# Residue replacements in a minibinder against a JAB domain-containing protein

The target is a JAB domain-containing protein from Bacteroidota.

Target sequence: MIEIFKTNISTKEEADYFAQILNNTLPDYRINFDLEDCDRILRVENRDINANAVIGVFHSHNRYCELLD

Starting minibinder: GYVLVFEKDGVKLVWDEEFRKFKAYDENGEPIEARRKIFIDREGNVKLVDSKGEGRDYISEYRRYSEEEIREIAREVLDEVVEEIRERERRRRQ

In silico complex, binder last:
């Protein structure tokens, strides 16, 4: 399954940092940022997705993240 | 496989396997934002995200699409992008 999040992540360096944190916190999640998208889209793919855990990672680092459902 | 590229009036909607989404490009090959975003997961389910209004409300749909349904929605999104480009050109000339 996939979930799509809007973020305020604007640089590749920051995206790589968050991808590392997400991979450490949520093993086996496929994480991709599309920084060319005006919404700075985060795409997450796994068998099951804990959207609140994803959002929590961003909020604990004072970054915006919103599930697009 | 399904068709990975759609084109109208020099504008393209192209499948990006890394992001598993269709990306739009204008006739100069520059990226352009589509109002509706098409994502396809590895199980073949489509997540269609519609950004109604400026950044405030989103509507999404998540279900399995047939290959023909994917072609149909991709053509609709491509038409929307082409019309956006035409509208921007009309405004620029005024």
């Amino acid at each position: 399954m996939i979930e799509i999040f809007k973020t305020n992540i604007s640089t590749k360096e920051e995206a790589d940092y968050f991808a590392q944190i997400l991979n450490n916190t949520l093993p086996d999640y496929r994480i991709n940022f599309d920084l060319e998208d005006c919404d700075r889209i985060l795409r997450v793919e796994n068998r099951d997705i804990n959207a609140n855990a994803v959002i929590g990672v961003f909020h604990s680092h004072n970054r915006y993240c919103e599930l697009l459902d | 496989g399904y068709v990975l590229v759609f084109e109208k009036d020099g504008v393209k909607l192209v499948w990006d396997e890394e992001f598993r989404k269709f990306k739009a490009y204008d006739e100069n090959g520059e990226p352009i934002e589509a109002r509706r975003k098409i994502f396809i997961d590895r199980e073949g389910n489509v997540k269609l995200v519609d950004s109604k209004g400026e950044g405030r409300d989103y509507i999404s749909e998540y279900r399995r699409y047939s290959e023909e349904e994917i072609r149909e929605i991709a053509r609709e999104v491509l038409d929307e992008v082409v019309e956006e480009i035409r509208e921007r050109e009309r405004r620029r000339r005024q």

Every structure and effect reported here comes from computational prediction, not from measurement.

## 1. Glu33→Ile

The starting design is the first reference. Its loop residue Glu33 rests against target Asp37 and Cys38 and hydrogen-bonds to the Cys38 backbone, with its negative charge close to that of Asp37. With Glu33→Ile, affinity for the target will probably decrease.

The candidate cannot be placed on the target with confidence, so its contacts offer no explanation. Removing the like charge is apparently not enough, and the reference stays.

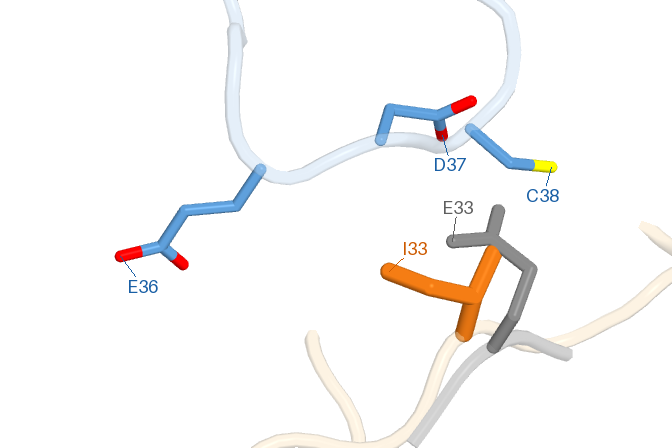
Glu33→Ile, with the old side chain in gray, the new one in orange, and target Glu36, Asp37 and Cys38 in blue. Here and below, any dashes link polar atoms that lie close in one sampled model; some don't hold up in repeat predictions, and the text doesn't count them.

## 2. Glu33→Ser

The same binder glutamate, beside target Asp37 and Cys38, now gives way to a small, neutral residue. The Glu33→Ser variant yields a predicted affinity gain.

Ser33 still touches both residues and hydrogen-bonds to Asp37, while binder Lys37 gains contact with target Ile41. The likely benefit is that a hydrogen bond takes the place of repulsion between two carboxylates. This candidate becomes the reference.

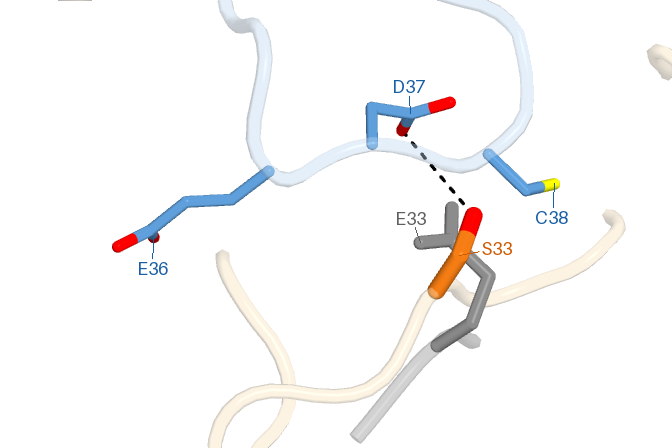
Glu33→Ser beside target Glu36, Asp37 and Cys38.

## 3. Phe19→Asn

Binder Phe19, in a loop, lies across target Asn32, Phe33 and Asp34, and its backbone hydrogen-bonds to target Arg43. The binding outlook for Phe19→Asn is likely neutral.

Asn19 loses the Phe33 contact, keeps the Asp34 contact and the backbone bond, and hydrogen-bonds to Asn32. The polar interaction may roughly repay the loss of the ring. The reference keeps Phe19.

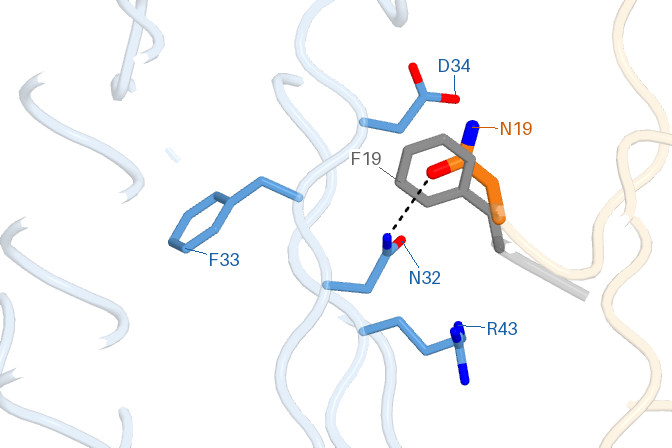
Phe19→Asn with target Asn32, Phe33, Asp34 and Arg43.

## 4. Arg20→Gln, Tyr62→Phe

Binder Arg20, on strand 3, sits near the like-charged target Arg43. Binder Tyr62, on strand 6, touches target Met1 and hydrogen-bonds to the Ile2 backbone. Compared with the reference, the binder carrying both replacements shows a predicted loss of affinity.

Gln20 hydrogen-bonds to Arg43, but Phe62, lacking the hydroxyl, has no lasting target contact. That loss may outweigh the relief of repulsion, though the two replacements are not separated. Neither is kept.

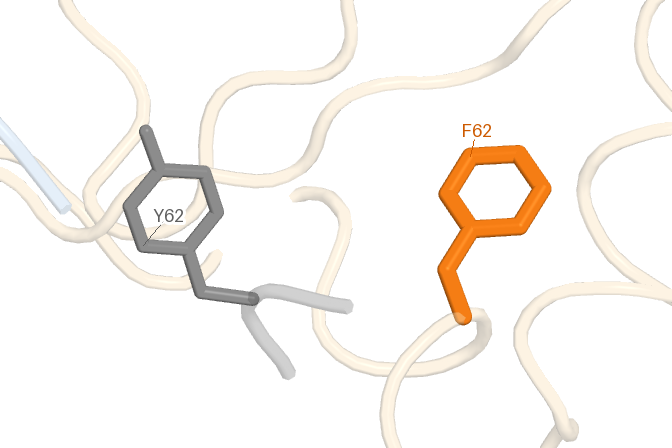
Tyr62→Phe, with the old binder laid onto the new pose and no target residue near enough to draw.

## 5. Phe19→Asn, Ser33→Met, Asp50→Gln

Binder Phe19 covers target Asn32 through Asp34, binder Ser33 hydrogen-bonds to target Asp37 and touches Cys38, and binder Asp50, on strand 5, has no stable partner on the target. Binding after the three replacements is predicted to be stronger.

Asn19 again hydrogen-bonds to Asn32, Met33 lies against Asp37 and Cys38 without serine's hydrogen bond, and Gln50 stays unengaged. Binder Lys23 gains a salt bridge to target Asp34, while binder Lys37 and Phe39 lose some packing. Asn19 alone is neutral in candidate 3, so the gain probably involves the other replacements or the combination. All three enter the reference.

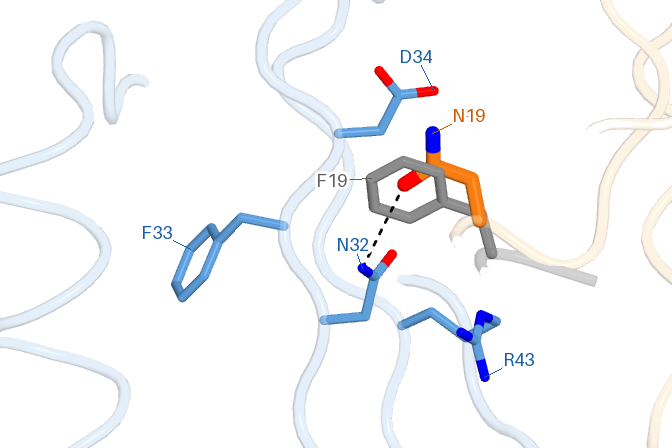
Phe19→Asn in this candidate, with target Asn32, Phe33, Asp34 and Arg43.

## 6. Lys21→Phe, Arg56→Trp

Binder Lys21, on strand 3, forms salt bridges with target Asp34 and Asp37, whereas the binder's loop residue Arg56 only grazes target Glu66. With both made aromatic, affinity will probably fall sharply.

No reliable bound arrangement emerges. Phenylalanine cannot pair with the aspartates, which is a plausible cause, but the bulky tryptophan may contribute too. The reference is unchanged.

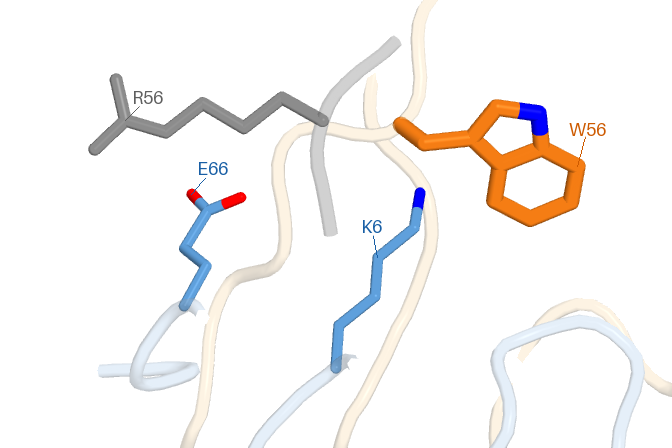
Arg56→Trp laid onto the earlier design's pose, with target Lys6 and Glu66.

## 7. Lys37→Arg, Lys47→Ile, Tyr62→Glu

Binder Lys37, on strand 4, pairs with target Asp37 and Asp39. Binder Lys47, on strand 5, pairs with target Glu3 and hydrogen-bonds to the Ile2 backbone, while binder Tyr62 here only brushes target Met1 and Ile2. This variant yields a large predicted affinity loss.

Its placement is too uncertain to read contacts from. Ile47 cannot make lysine's polar interactions, and Glu62 could bring negative charge near Glu3, but no single cause is isolated. The candidate is dropped.

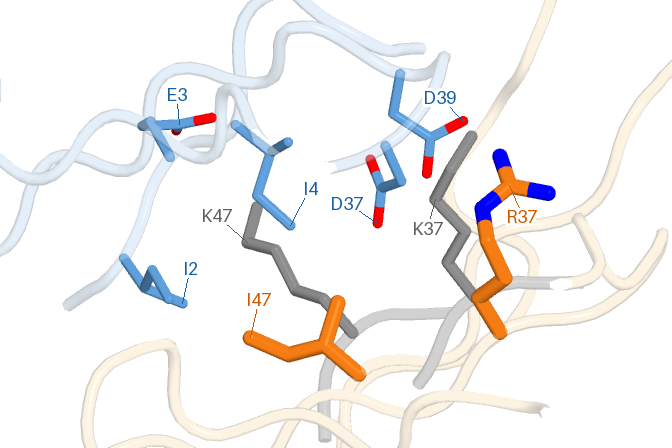
Lys47→Ile and Lys37→Arg with target Ile2, Glu3, Ile4, Asp37 and Asp39.

## 8. Asn19→Phe, Met33→Glu, Arg42→Glu

All three positions lie in binder loops. Asn19 hydrogen-bonds to target Asn32, Met33 touches target Asp37 and Cys38, and Arg42 forms a salt bridge with target Glu45 while lying against target Arg30. The predicted binding outlook is strongly negative.

Phe19 recovers its original contacts, and Glu33 again puts negative charge beside Asp37. Glu42 pairs with Arg30 but now faces the like charge of Glu45. Adding two carboxylates next to acidic target residues is a likely source of the loss. None of the three is kept.

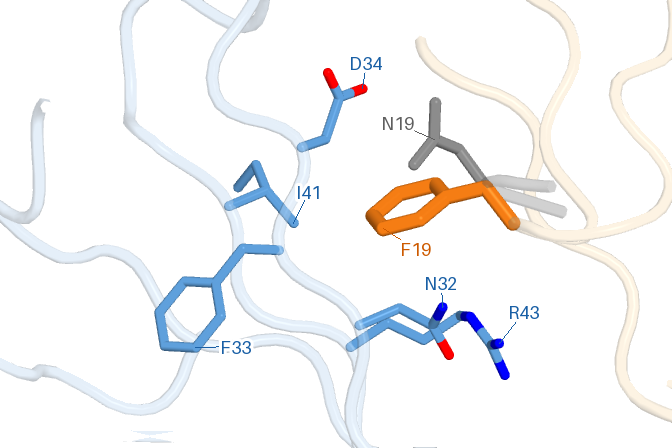
Asn19→Phe with target Asn32, Phe33, Asp34, Ile41 and Arg43.

## 9. Tyr25→Arg, Ala34→Ser

Neither Tyr25, on binder strand 3, nor Ala34, in a binder loop, consistently touches the target. Relative to the reference, the binder carrying both replacements shows a computed gain in affinity.

Arg25 forms a salt bridge with target Glu36, while Ser34 remains without a partner. Binder Lys37 and Phe39 regain contact with target Ile41 and Ile2, respectively. The new charge pair is the likelier explanation, since it adds to the basic residues facing this acidic stretch, though Arg25 is not tested alone. This candidate becomes the reference.

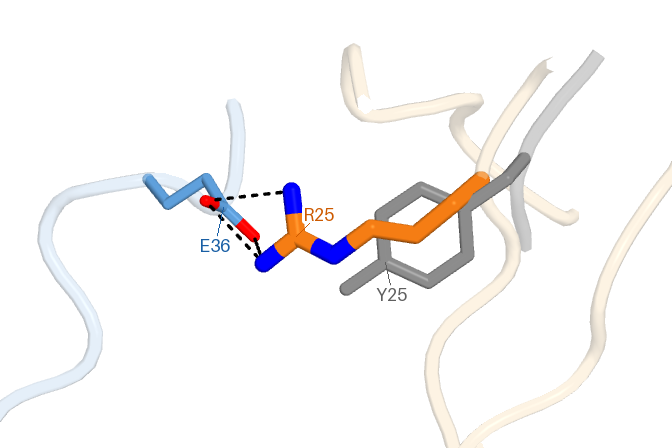
Tyr25→Arg with target Glu36.

## 10. Arg42→Ser

Binder Arg42 lies against target Arg30 and Glu45, with a hydrogen bond from its backbone to Glu45. Binding after Arg42→Ser is expected to be weaker.

Ser42 keeps that bond and adds another to Glu45, but no longer packs against either residue. Binder Phe39 and Tyr62 also lose interactions with target Ile2. A long side chain here may be worth more than relief from the like charge of Arg30. Arg42 stays.

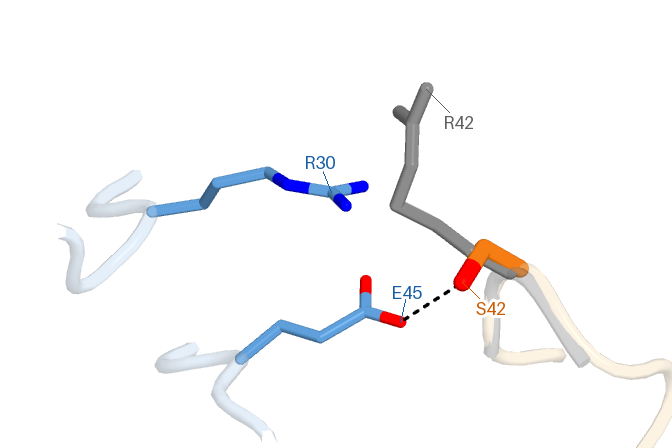
Arg42→Ser with target Arg30 and Glu45.

## 11. Met33→Trp, Tyr62→Leu

Binder Met33 rests on target Asp37 and Cys38, and binder Tyr62 touches target Ile2 and hydrogen-bonds to its backbone. With these replacements, affinity will probably decrease greatly.

Neither new side chain maintains contact with the target. Tryptophan may be too bulky for the site, and leucine lacks tyrosine's reach and hydroxyl, so either could contribute. Both are discarded.

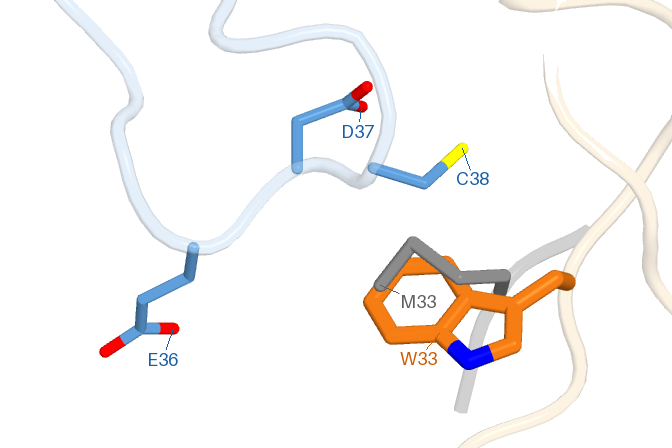
Met33→Trp with target Glu36, Asp37 and Cys38.

## 12. Lys21→His, Arg25→Phe, Glu43→Ala

Binder Lys21 bridges target Asp34 and Asp37, and binder Arg25 pairs with target Glu36. Glu43, in a binder loop, has no regular target contact. The variant gives a large predicted affinity loss.

His21 offers only a hydrogen bond to Asp34, Phe25 scarcely reaches Glu36, and Ala43 skims target Glu45. Histidine is mostly uncharged at neutral pH, so the result probably reflects the removal of two positive charges opposite the acidic stretch. The reference holds.

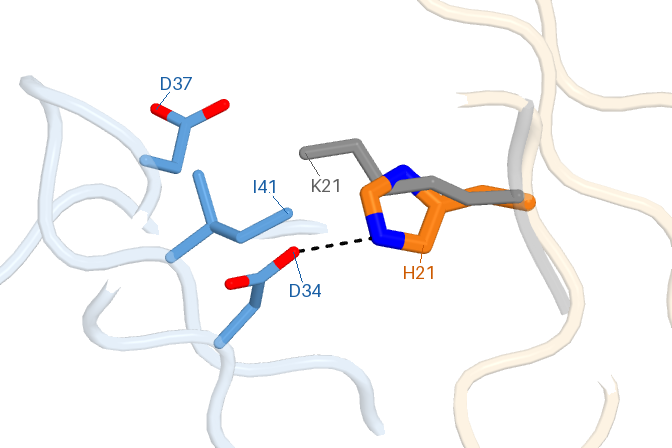
Lys21→His with target Asp34, Asp37 and Ile41.

## 13. Ile40→Asp, Glu43→Ala, Tyr62→Lys

Binder Ile40, on strand 4, lightly touches target Arg43, binder Glu43 is unengaged, and binder Tyr62 holds target Ile2. The computed binding outlook is strongly negative.

The Asp40 backbone hydrogen-bonds to Arg43, but binder Asn19 loses its own bond to that residue. Ala43 finds no partner, and Lys62 only grazes target Glu3. Losing tyrosine's hold may matter, as may aspartate's poor fit to strands in general. Nothing is carried forward.

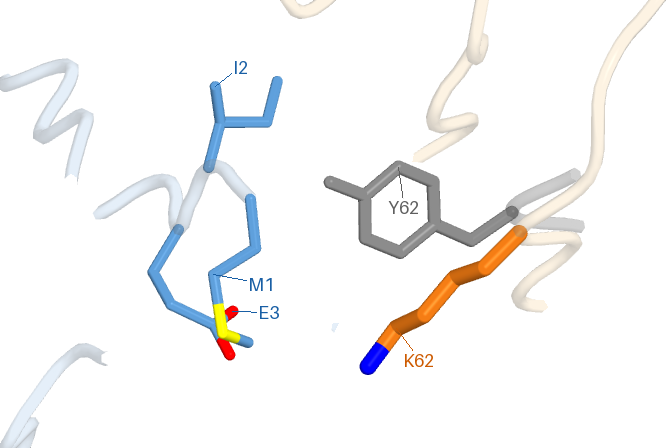
Tyr62→Lys with target Met1, Ile2 and Glu3.

## 14. Lys37→Trp

Binder Lys37 forms salt bridges with target Asp37 and Asp39 and leans on target Ile41. Against the reference, the binder carrying Lys37→Trp shows a large modelled loss of affinity.

Trp37 hydrogen-bonds to Asp37 and touches Asp39 and Ile41, but both salt bridges disappear, as does the bond from binder Tyr62 to target Ile2. Since position 37 still reaches the same neighbours, charge is probably what tryptophan lacks, though its bulk may also shift the interface. Lys37 stays.

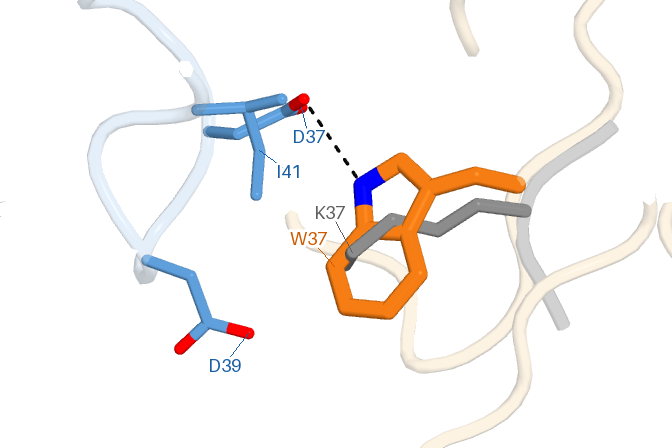
Lys37→Trp with target Asp37, Asp39 and Ile41.

## 15. Ile40→Arg, Arg42→Lys, Val49→Phe

Binder Ile40 brushes target Arg43, and binder Arg42 lies against target Arg30 and Glu45. Val49, on binder strand 5, meets target Ile4 and Leu68. Binding after these replacements is predicted to be weaker.

Arg40 just reaches target Ile2, Lys42 reproduces arginine's contacts, and Phe49 keeps valine's while adding target Asp69. Binder Tyr58 also gains interactions, so the contacts do not explain the decline. The candidate is set aside.

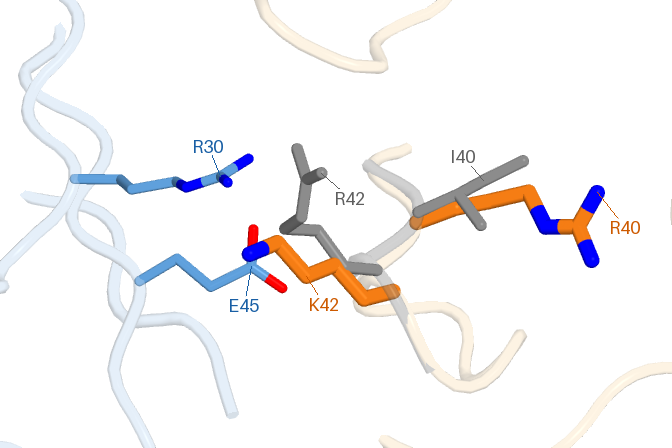
Arg42→Lys and Ile40→Arg with target Arg30 and Glu45.

## 16. Asn19→Arg

Binder Asn19 touches target Asp34 and hydrogen-bonds through its backbone to target Arg43. With Asn19→Arg, affinity will probably decrease.

Arg19 keeps both interactions, touches target Asn32 and hydrogen-bonds to the backbone of target Phe33, but forms no salt bridge with Asp34. These contacts give no clear reason for the loss, although an unpaired charge near Arg43 could be costly. Asn19 is retained.

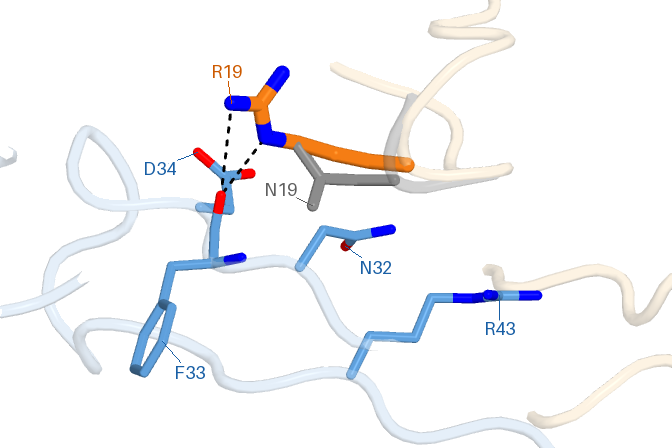
Asn19→Arg with target Asn32, Phe33, Asp34 and Arg43.

## 17. Arg25→Tyr, Lys47→Ile, Gly55→Leu

Binder Arg25 pairs with target Glu36, binder Lys47 engages target Ile2 and Glu3, and Gly55 sits in a binder loop without lasting target contact. This variant yields a large predicted affinity loss.

The prediction does not settle on a dependable complex. Removing two salt-bridging side chains is a reasonable explanation. Lys47→Ile also appears in candidate 7, which fares similarly, but is never tested alone. The reference stands.

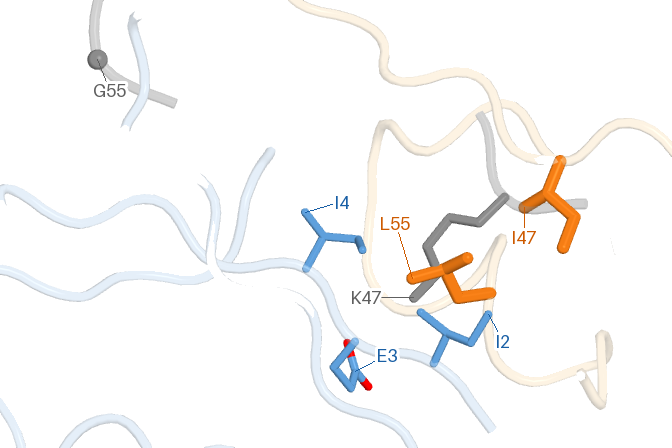
Lys47→Ile and Gly55→Leu with target Ile2, Glu3 and Ile4.

## The best design and what the target favors

Candidate 9 is the best overall, with predicted binding far stronger than that of the starting design and a confidently modelled interface. It differs from the start by Phe19→Asn, Tyr25→Arg, Glu33→Met, Ala34→Ser and Asp50→Gln.

Final sequence: GYVLVFEKDGVKLVWDEENRKFKARDENGEPIMSRRKIFIDREGNVKLVQSKGEGRDYISEYRRYSEEEIREIAREVLDEVVEEIRERERRRRQ

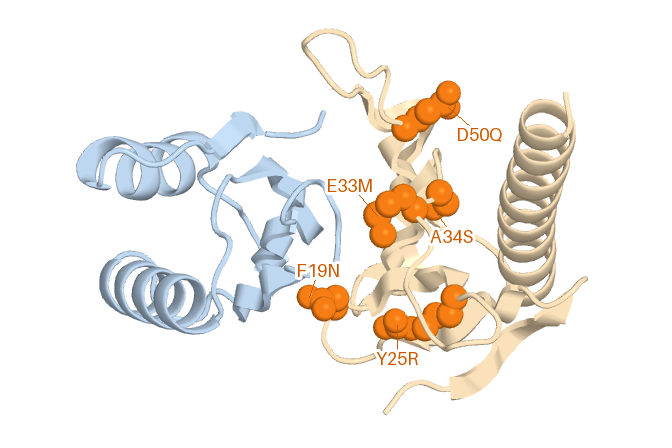
The final complex, with the target in pale blue, the binder in pale orange and side chains that differ from the start as orange spheres.

Above all, the predictions favor positive side chains placed to pair with target Asp34, Glu36, Asp37 and Asp39. Binder Lys21, Lys23, Arg25 and Lys37 do this, and the evidence is most direct for Lys37. Placement matters, since arginine at binder position 19 finds no charge partner and fares worse than asparagine, which is about equal to phenylalanine. At binder position 33, the predictions favor serine or, in combination with other replacements, methionine. Both are uncharged and unbranched.

At the target's N-terminal strand, the favored design keeps binder Lys47 for Glu3 and Tyr62 for the Ile2 backbone. Every candidate replacing either one fares worse, though always alongside other changes. Binder Phe39 and Val49 together cover the hydrophobic target residues Ile2, Ile4, Ile41 and Leu68, and the long binder Arg42 spans target Arg30 and Glu45.

The predictions disfavor placing carboxylates beside the target's acidic residues, exchanging salt bridges for hydrophobic bulk, shortening binder Arg42 to serine, and putting isoleucine or possibly tryptophan at binder position 33.